# Nanobody swaps against a TusA family sulfurtransferase

The target is a sulfurtransferase TusA family protein from Atopobiaceae.

Target: METLDARGLSCPEPVVMMSRALEKKPDFCRMVVDAPAPRENVTRYAEHQGYQVSMSESDGEWTLDVTKA

Starting nanobody, numbered sequentially: EVQLLESGGGEVQPGGSLRLSCAASGFTDDDYYMSWYRQAPGKQREWVSTILRGGDTFYAESVKGRFTISRDNAKNTLYLQMSSLRAEDTAVYYCAKHIPPYVRTGRLRVSWGQGTLVTVKP

All structures and outcomes here are computed predictions, not measurements.

## Thr57 to Phe and Phe58 to Leu

What happens when the binder's CDR2 takes Thr57 to Phe and Phe58 to Leu?

Result: The design comes out level with the start, which remains the running best. Phe58 lies against target Val15, Asn41 and Tyr45, whereas the smaller Leu reaches only Val15. Neither residue at 57 makes a lasting contact. The pose shifts, and binder Asp56 loses its hydrogen bond to target His48. Binder Asp31 also moves away from like-charged target Glu23, perhaps offsetting the losses.

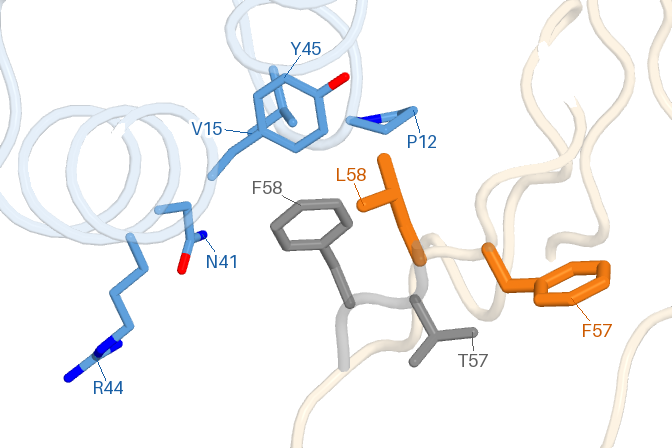
Phe58 to Leu and Thr57 to Phe, old side chains gray and new orange, with target Val15, Asn41 and Tyr45 in blue. Only one of the repeated predictions is pictured each time, with dashes for its possible hydrogen bonds; some don't hold up in repeat predictions, and the text doesn't count them.

## Pro100 to Leu

Does Pro100 to Leu in CDR3 make a difference?

Result: The prediction is essentially unchanged, and the swap is set aside. Either side chain rests against target Arg20, with no new partner for Leu.

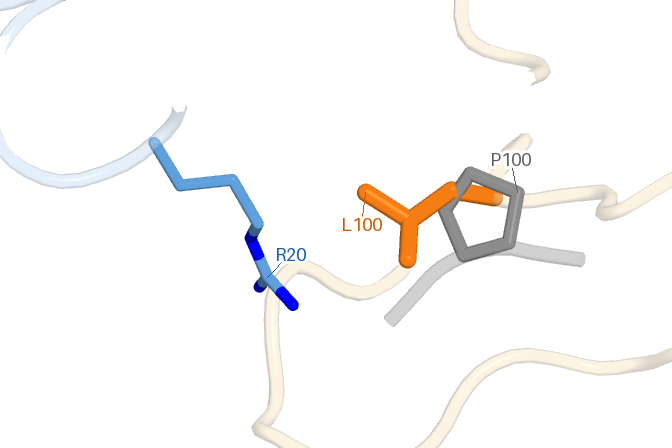
Pro100 to Leu beside target Arg20, with the old binder overlaid on the new pose.

## Leu52 to His and Asp56 to Tyr

How does CDR2 respond to Leu52 to His with Asp56 to Tyr?

Result: This pair comes out behind in the prediction and is dropped. Both original residues contact target Tyr45, and Asp56 hydrogen-bonds to target His48 and Gln49. The variant cannot be placed reliably, so its contacts offer no explanation.

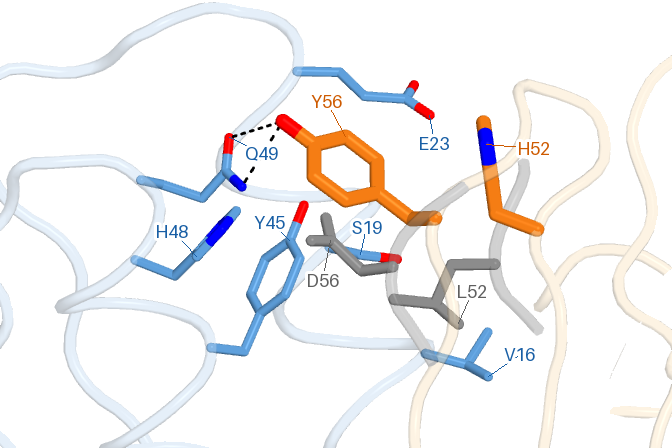
Leu52 to His and Asp56 to Tyr, with target Val16, Tyr45, His48 and Gln49.

## His98 to Leu and Arg104 to Tyr

What follows from His98 to Leu and Arg104 to Tyr in CDR3?

Result: The design comes out far ahead in the prediction and becomes the running best. Neither old residue engages the target consistently. Now Leu98 grazes target Pro12 and Val16, Tyr104 leans on target Glu2, and binder Tyr33 gains a hydrogen bond to target Ser19. Leu plausibly suits that nonpolar patch while Tyr widens the interface, but their contributions cannot be separated.

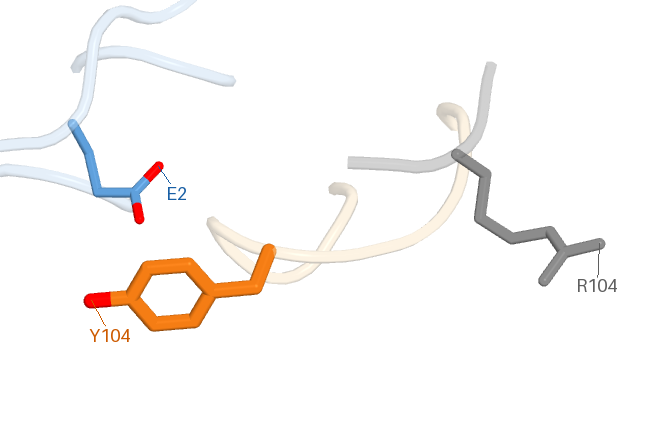
Arg104 to Tyr near target Glu2, with the old binder overlaid on the new pose.

## Tyr33 to Pro

Where does Tyr33 to Pro in CDR1 leave the design?

Result: It comes out ahead in the prediction, and Pro33 is carried forward. Tyr33 touches target Val16 and Ser19 and hydrogen-bonds to Ser19 and Glu23. Pro keeps none of this, and binder Asp31 loses its salt bridge to target Arg20. The contacts do not explain the gain, though proline may favorably restrict the backbone.

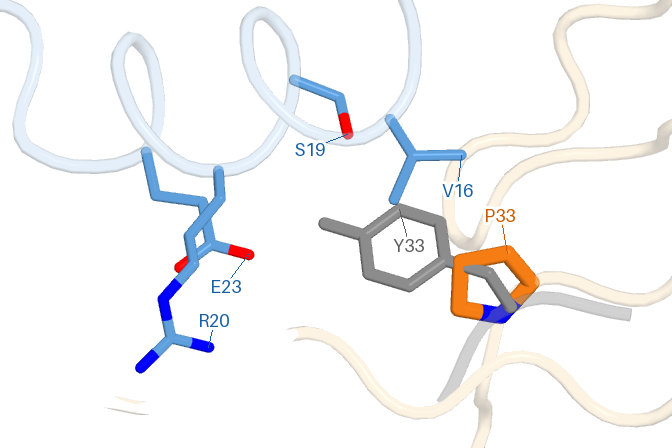
Tyr33 to Pro, with target Val16, Ser19, Arg20 and Glu23.

## Phe58 to Gln and Arg107 to His

What about Phe58 to Gln in CDR2 with Arg107 to His in CDR3?

Result: The prediction puts this design far behind, so neither swap stays. Phe58 spans target Val15, Asn41, Arg44 and Tyr45, while Gln retains only Val15. Either residue at 107 skims target Leu9 and Glu13. Binder Leu52 and Leu108 pick up target Val16, but binder Pro101 loses its backbone hydrogen bond to target Arg20. Since Leu58 is tolerated in an earlier pair with similarly reduced contacts, Gln's polarity is a plausible cause.

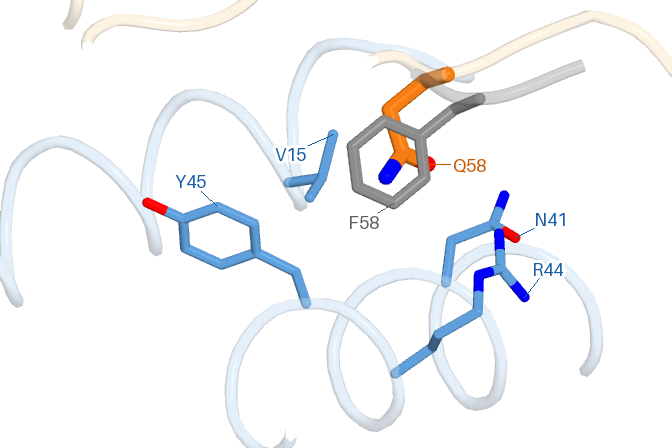
Phe58 to Gln, with target Val15, Asn41, Arg44 and Tyr45.

## Arg53 to Thr

Does Arg53 to Thr in CDR2 matter?

Result: The two designs finish about even, and Arg53 stays. Thr gives up a salt bridge to target Glu23, suggesting that this pairing adds little, as is common where water competes for charges.

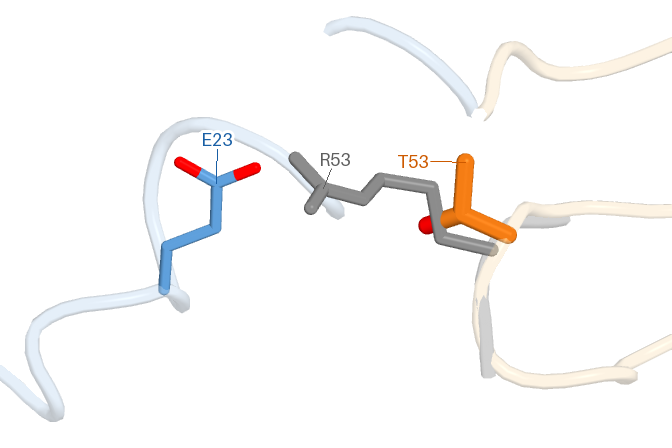
Arg53 to Thr beside target Glu23.

## Tyr102 to Phe

What does Tyr102 to Phe do in CDR3?

Result: Little changes in the prediction, so Tyr102 remains. Tyr only brushes target Arg20 and Phe has no persistent partner, so the hydroxyl appears dispensable.

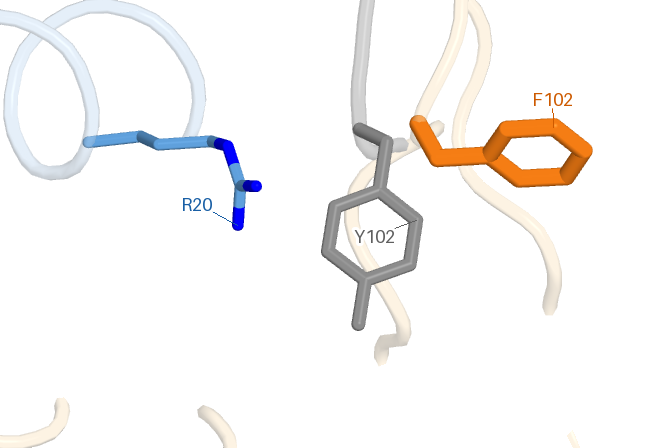
Tyr102 to Phe near target Arg20.

## Asp29 to Val and Pro100 to Leu

How do Asp29 to Val in CDR1 and Pro100 to Leu in CDR3 fare together?

Result: They come out ahead in the prediction, giving a new running best. Position 29 makes no stable contact either way. Pro100 meets only target Arg20, but Leu also covers Val16 and Met17 on that helix, and its backbone hydrogen-bonds to Arg20 as Pro101's bond disappears. Binder Pro33 and Val103 gain contact with target Val16 and Arg20 respectively, and binder Tyr104 hydrogen-bonds to target Glu2.

Leu100 alone makes no difference in the starting design, so the intervening swaps may let it fit better, or Val29 may contribute indirectly.

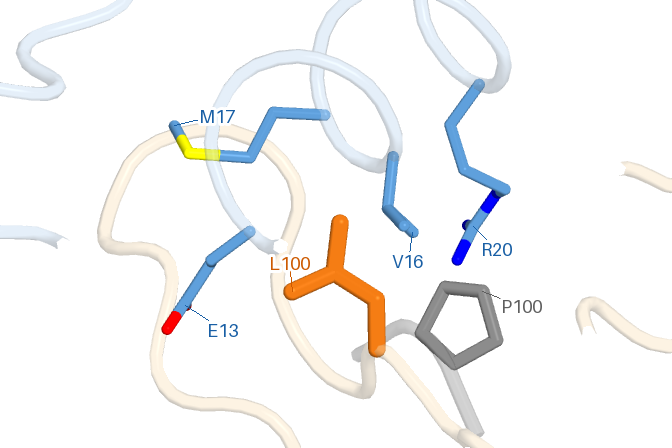
Pro100 to Leu, with target Glu13, Val16, Met17 and Arg20.

## Ser35 to Arg

What is the effect of Ser35 to Arg in CDR1?

Result: The design falls far behind in the prediction and is discarded. Ser35 lightly touches target Pro12, and the variant has no dependable pose. There may be too little room for a long, charged side chain.

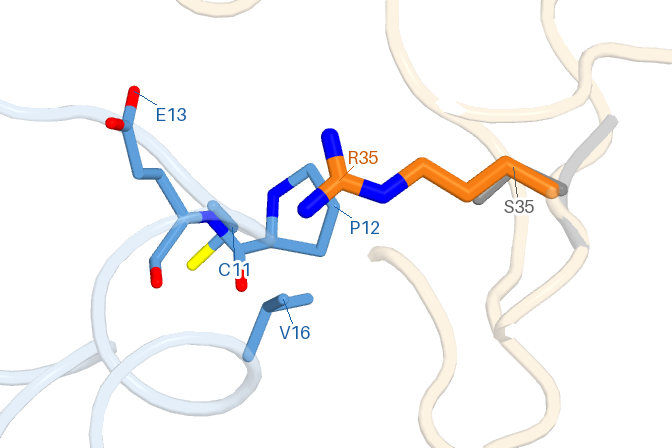
Ser35 to Arg overlaid on the earlier pose, with target Cys11, Pro12, Glu13 and Val16.

## Arg53 to Glu and Leu108 to Pro

What if Arg53 to Glu in CDR2 accompanies Leu108 to Pro in CDR3?

Result: The pair comes out far behind in the prediction, and the running best stands. Glu53 bridges to target Arg20 but sits near like-charged Glu23, Arg53's former partner. Pro108 still touches target Glu13, yet loses Leu's contact with Pro12 and its backbone hydrogen bond to Glu13, consistent with proline lacking an amide hydrogen. Binder Leu100 and Tyr104 also lose hydrogen bonds, and Val103 leaves target Arg20. Either swap could be responsible.

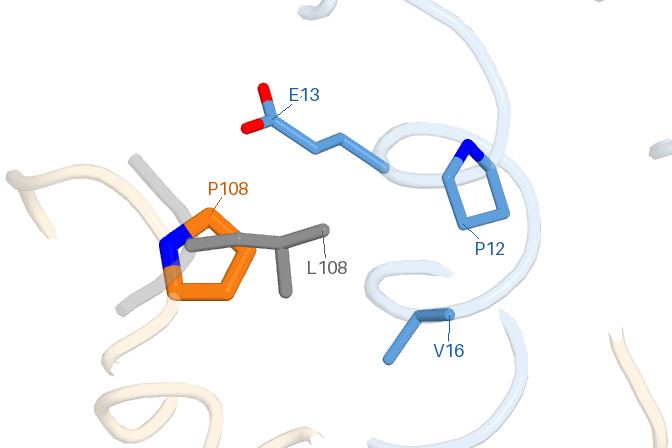
Leu108 to Pro, with target Pro12, Glu13 and Val16.

## Arg53 to Tyr and Val103 to Trp

How do Arg53 to Tyr in CDR2 and Val103 to Trp in CDR3 compare with the running best?

Result: They come out behind in the prediction and are not kept. Tyr53 replaces the salt bridge to target Glu23 with packing and a hydrogen bond. Val103 contacts target Arg20 and Ala21, but Trp holds only Arg20. Binder Asp56 gains packing against target His48, while binder Tyr104 loses its hydrogen bond to target Glu2. Trp's bulk may disturb CDR3, though its effect is not isolated.

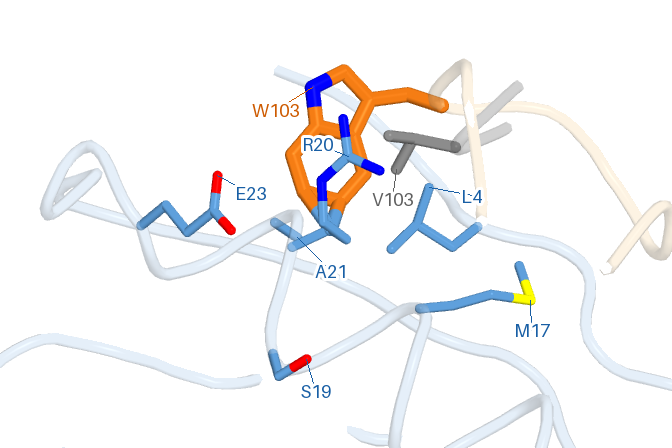
Val103 to Trp, with target Leu4, Met17, Arg20 and Ala21.

## Ile99 to Thr and Tyr104 to Ser

Do Ile99 to Thr and Tyr104 to Ser in CDR3 alter the outcome?

Result: The prediction is roughly level, and neither is adopted. Position 99 has no regular target partner in either design. Tyr104's hydrogen bond to target Glu2 and packing against Glu2 and Leu4 give way to Ser's faint contacts with Leu4, Asp5 and Met17. The ring therefore seems nonessential.

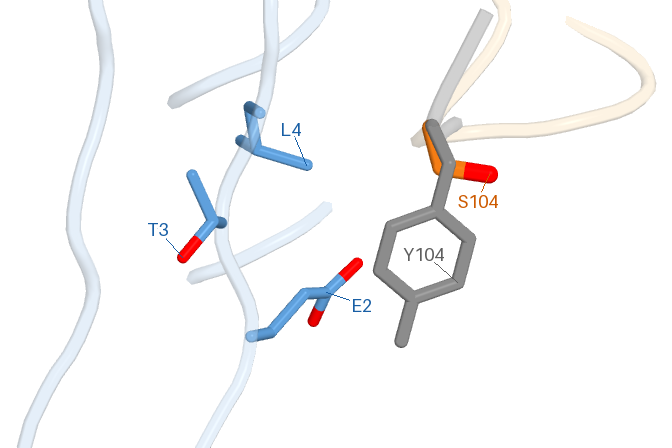
Tyr104 to Ser, with target Glu2, Thr3 and Leu4.

## Leu52 to Trp and Val103 to Ile

What comes of Leu52 to Trp in CDR2 with Val103 to Ile in CDR3?

Result: This design lands far behind in the prediction, so both originals stay. Leu52 nestles against target Val16 and Tyr45, and Val103 against target Arg20 and Ala21. The variant's placement is uncertain, so crowding by the larger side chains is only a guess.

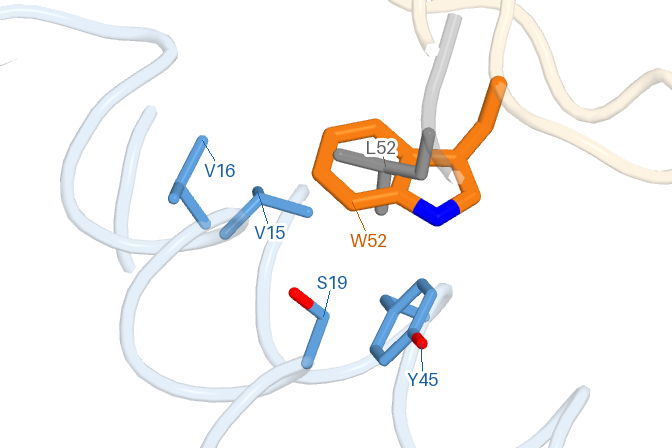
Leu52 to Trp, with target Val15, Val16, Ser19 and Tyr45.

## Asp30 to Ser

Does Asp30 to Ser in CDR1 move the prediction?

Result: It comes out about level, and Asp30 is retained. Neither residue holds a target contact. Binder Tyr104 loses its hydrogen bond to target Glu2 at no apparent cost.

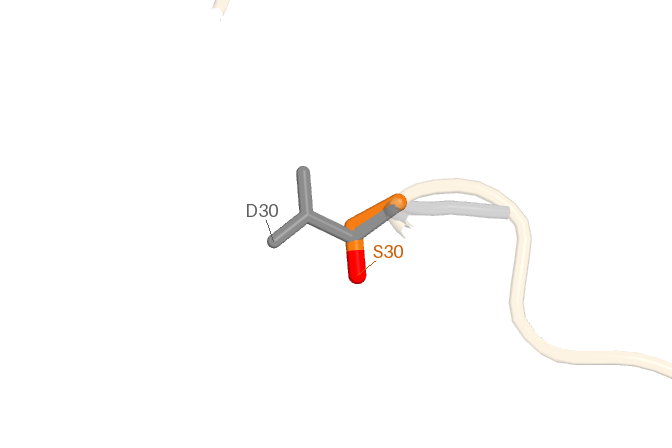
Asp30 to Ser, with no target residue near enough to draw.

## Asp56 to Phe

How does Asp56 to Phe fare in CDR2?

Result: The prediction is a near tie, leaving the running best unchanged. Asp56 touches target Tyr45 and hydrogen-bonds to His48, whereas Phe lies against Arg44, Tyr45 and His48. Binder Phe58 meanwhile trades target Arg44 and Tyr45 for Pro12, so one ring seems to take over part of the other's role.

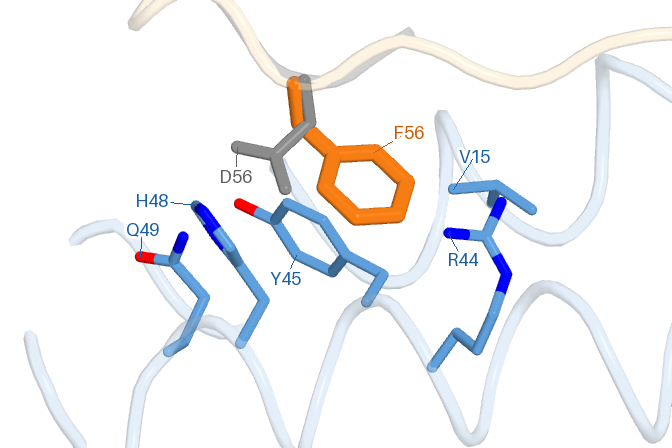
Asp56 to Phe, with target Arg44, Tyr45 and His48.

## The swaps carried forward

The overall best carries Asp29 to Val, Tyr33 to Pro, His98 to Leu, Pro100 to Leu and Arg104 to Tyr. It comes out far ahead of the start, with a confidently predicted interface.

Final nanobody: EVQLLESGGGEVQPGGSLRLSCAASGFTVDDYPMSWYRQAPGKQREWVSTILRGGDTFYAESVKGRFTISRDNAKNTLYLQMSSLRAEDTAVYYCAKLILPYVYTGRLRVSWGQGTLVTVKP

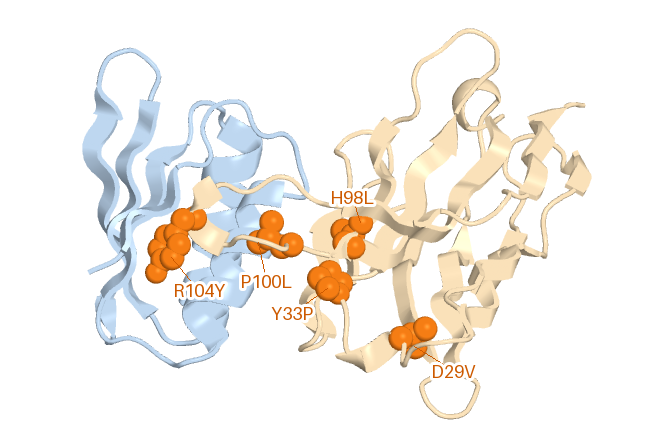
The final complex, target pale blue and binder pale orange, with side chains that differ from the start as orange spheres.

## What does this target want from a binder?

The predictions favor nonpolar cover for target Pro12, Val15, Val16, Met17 and Tyr45. Binder Trp47, Thr50 and Leu108 meet the Pro12 loop, while Leu52, Phe58, Leu100 and Val103 lie along the helices. Moderately sized hydrophobic side chains appear to suit binder positions 52, 98, 100, 103 and 108, with Phe at 58 and Pro at 33. Backbone hydrogen bonds to target Glu13, Arg20 and Arg44 complete the modelled interface, whereas the polar side-chain contacts of binder 53, 56 and 104 look replaceable.

The predictions disfavor Arg in place of the binder's small Ser35. On the weaker evidence of paired swaps, they also argue against His or Trp at 52, Gln at 58, Trp at 103, Pro at 108, and Glu at 53 beside target Glu23.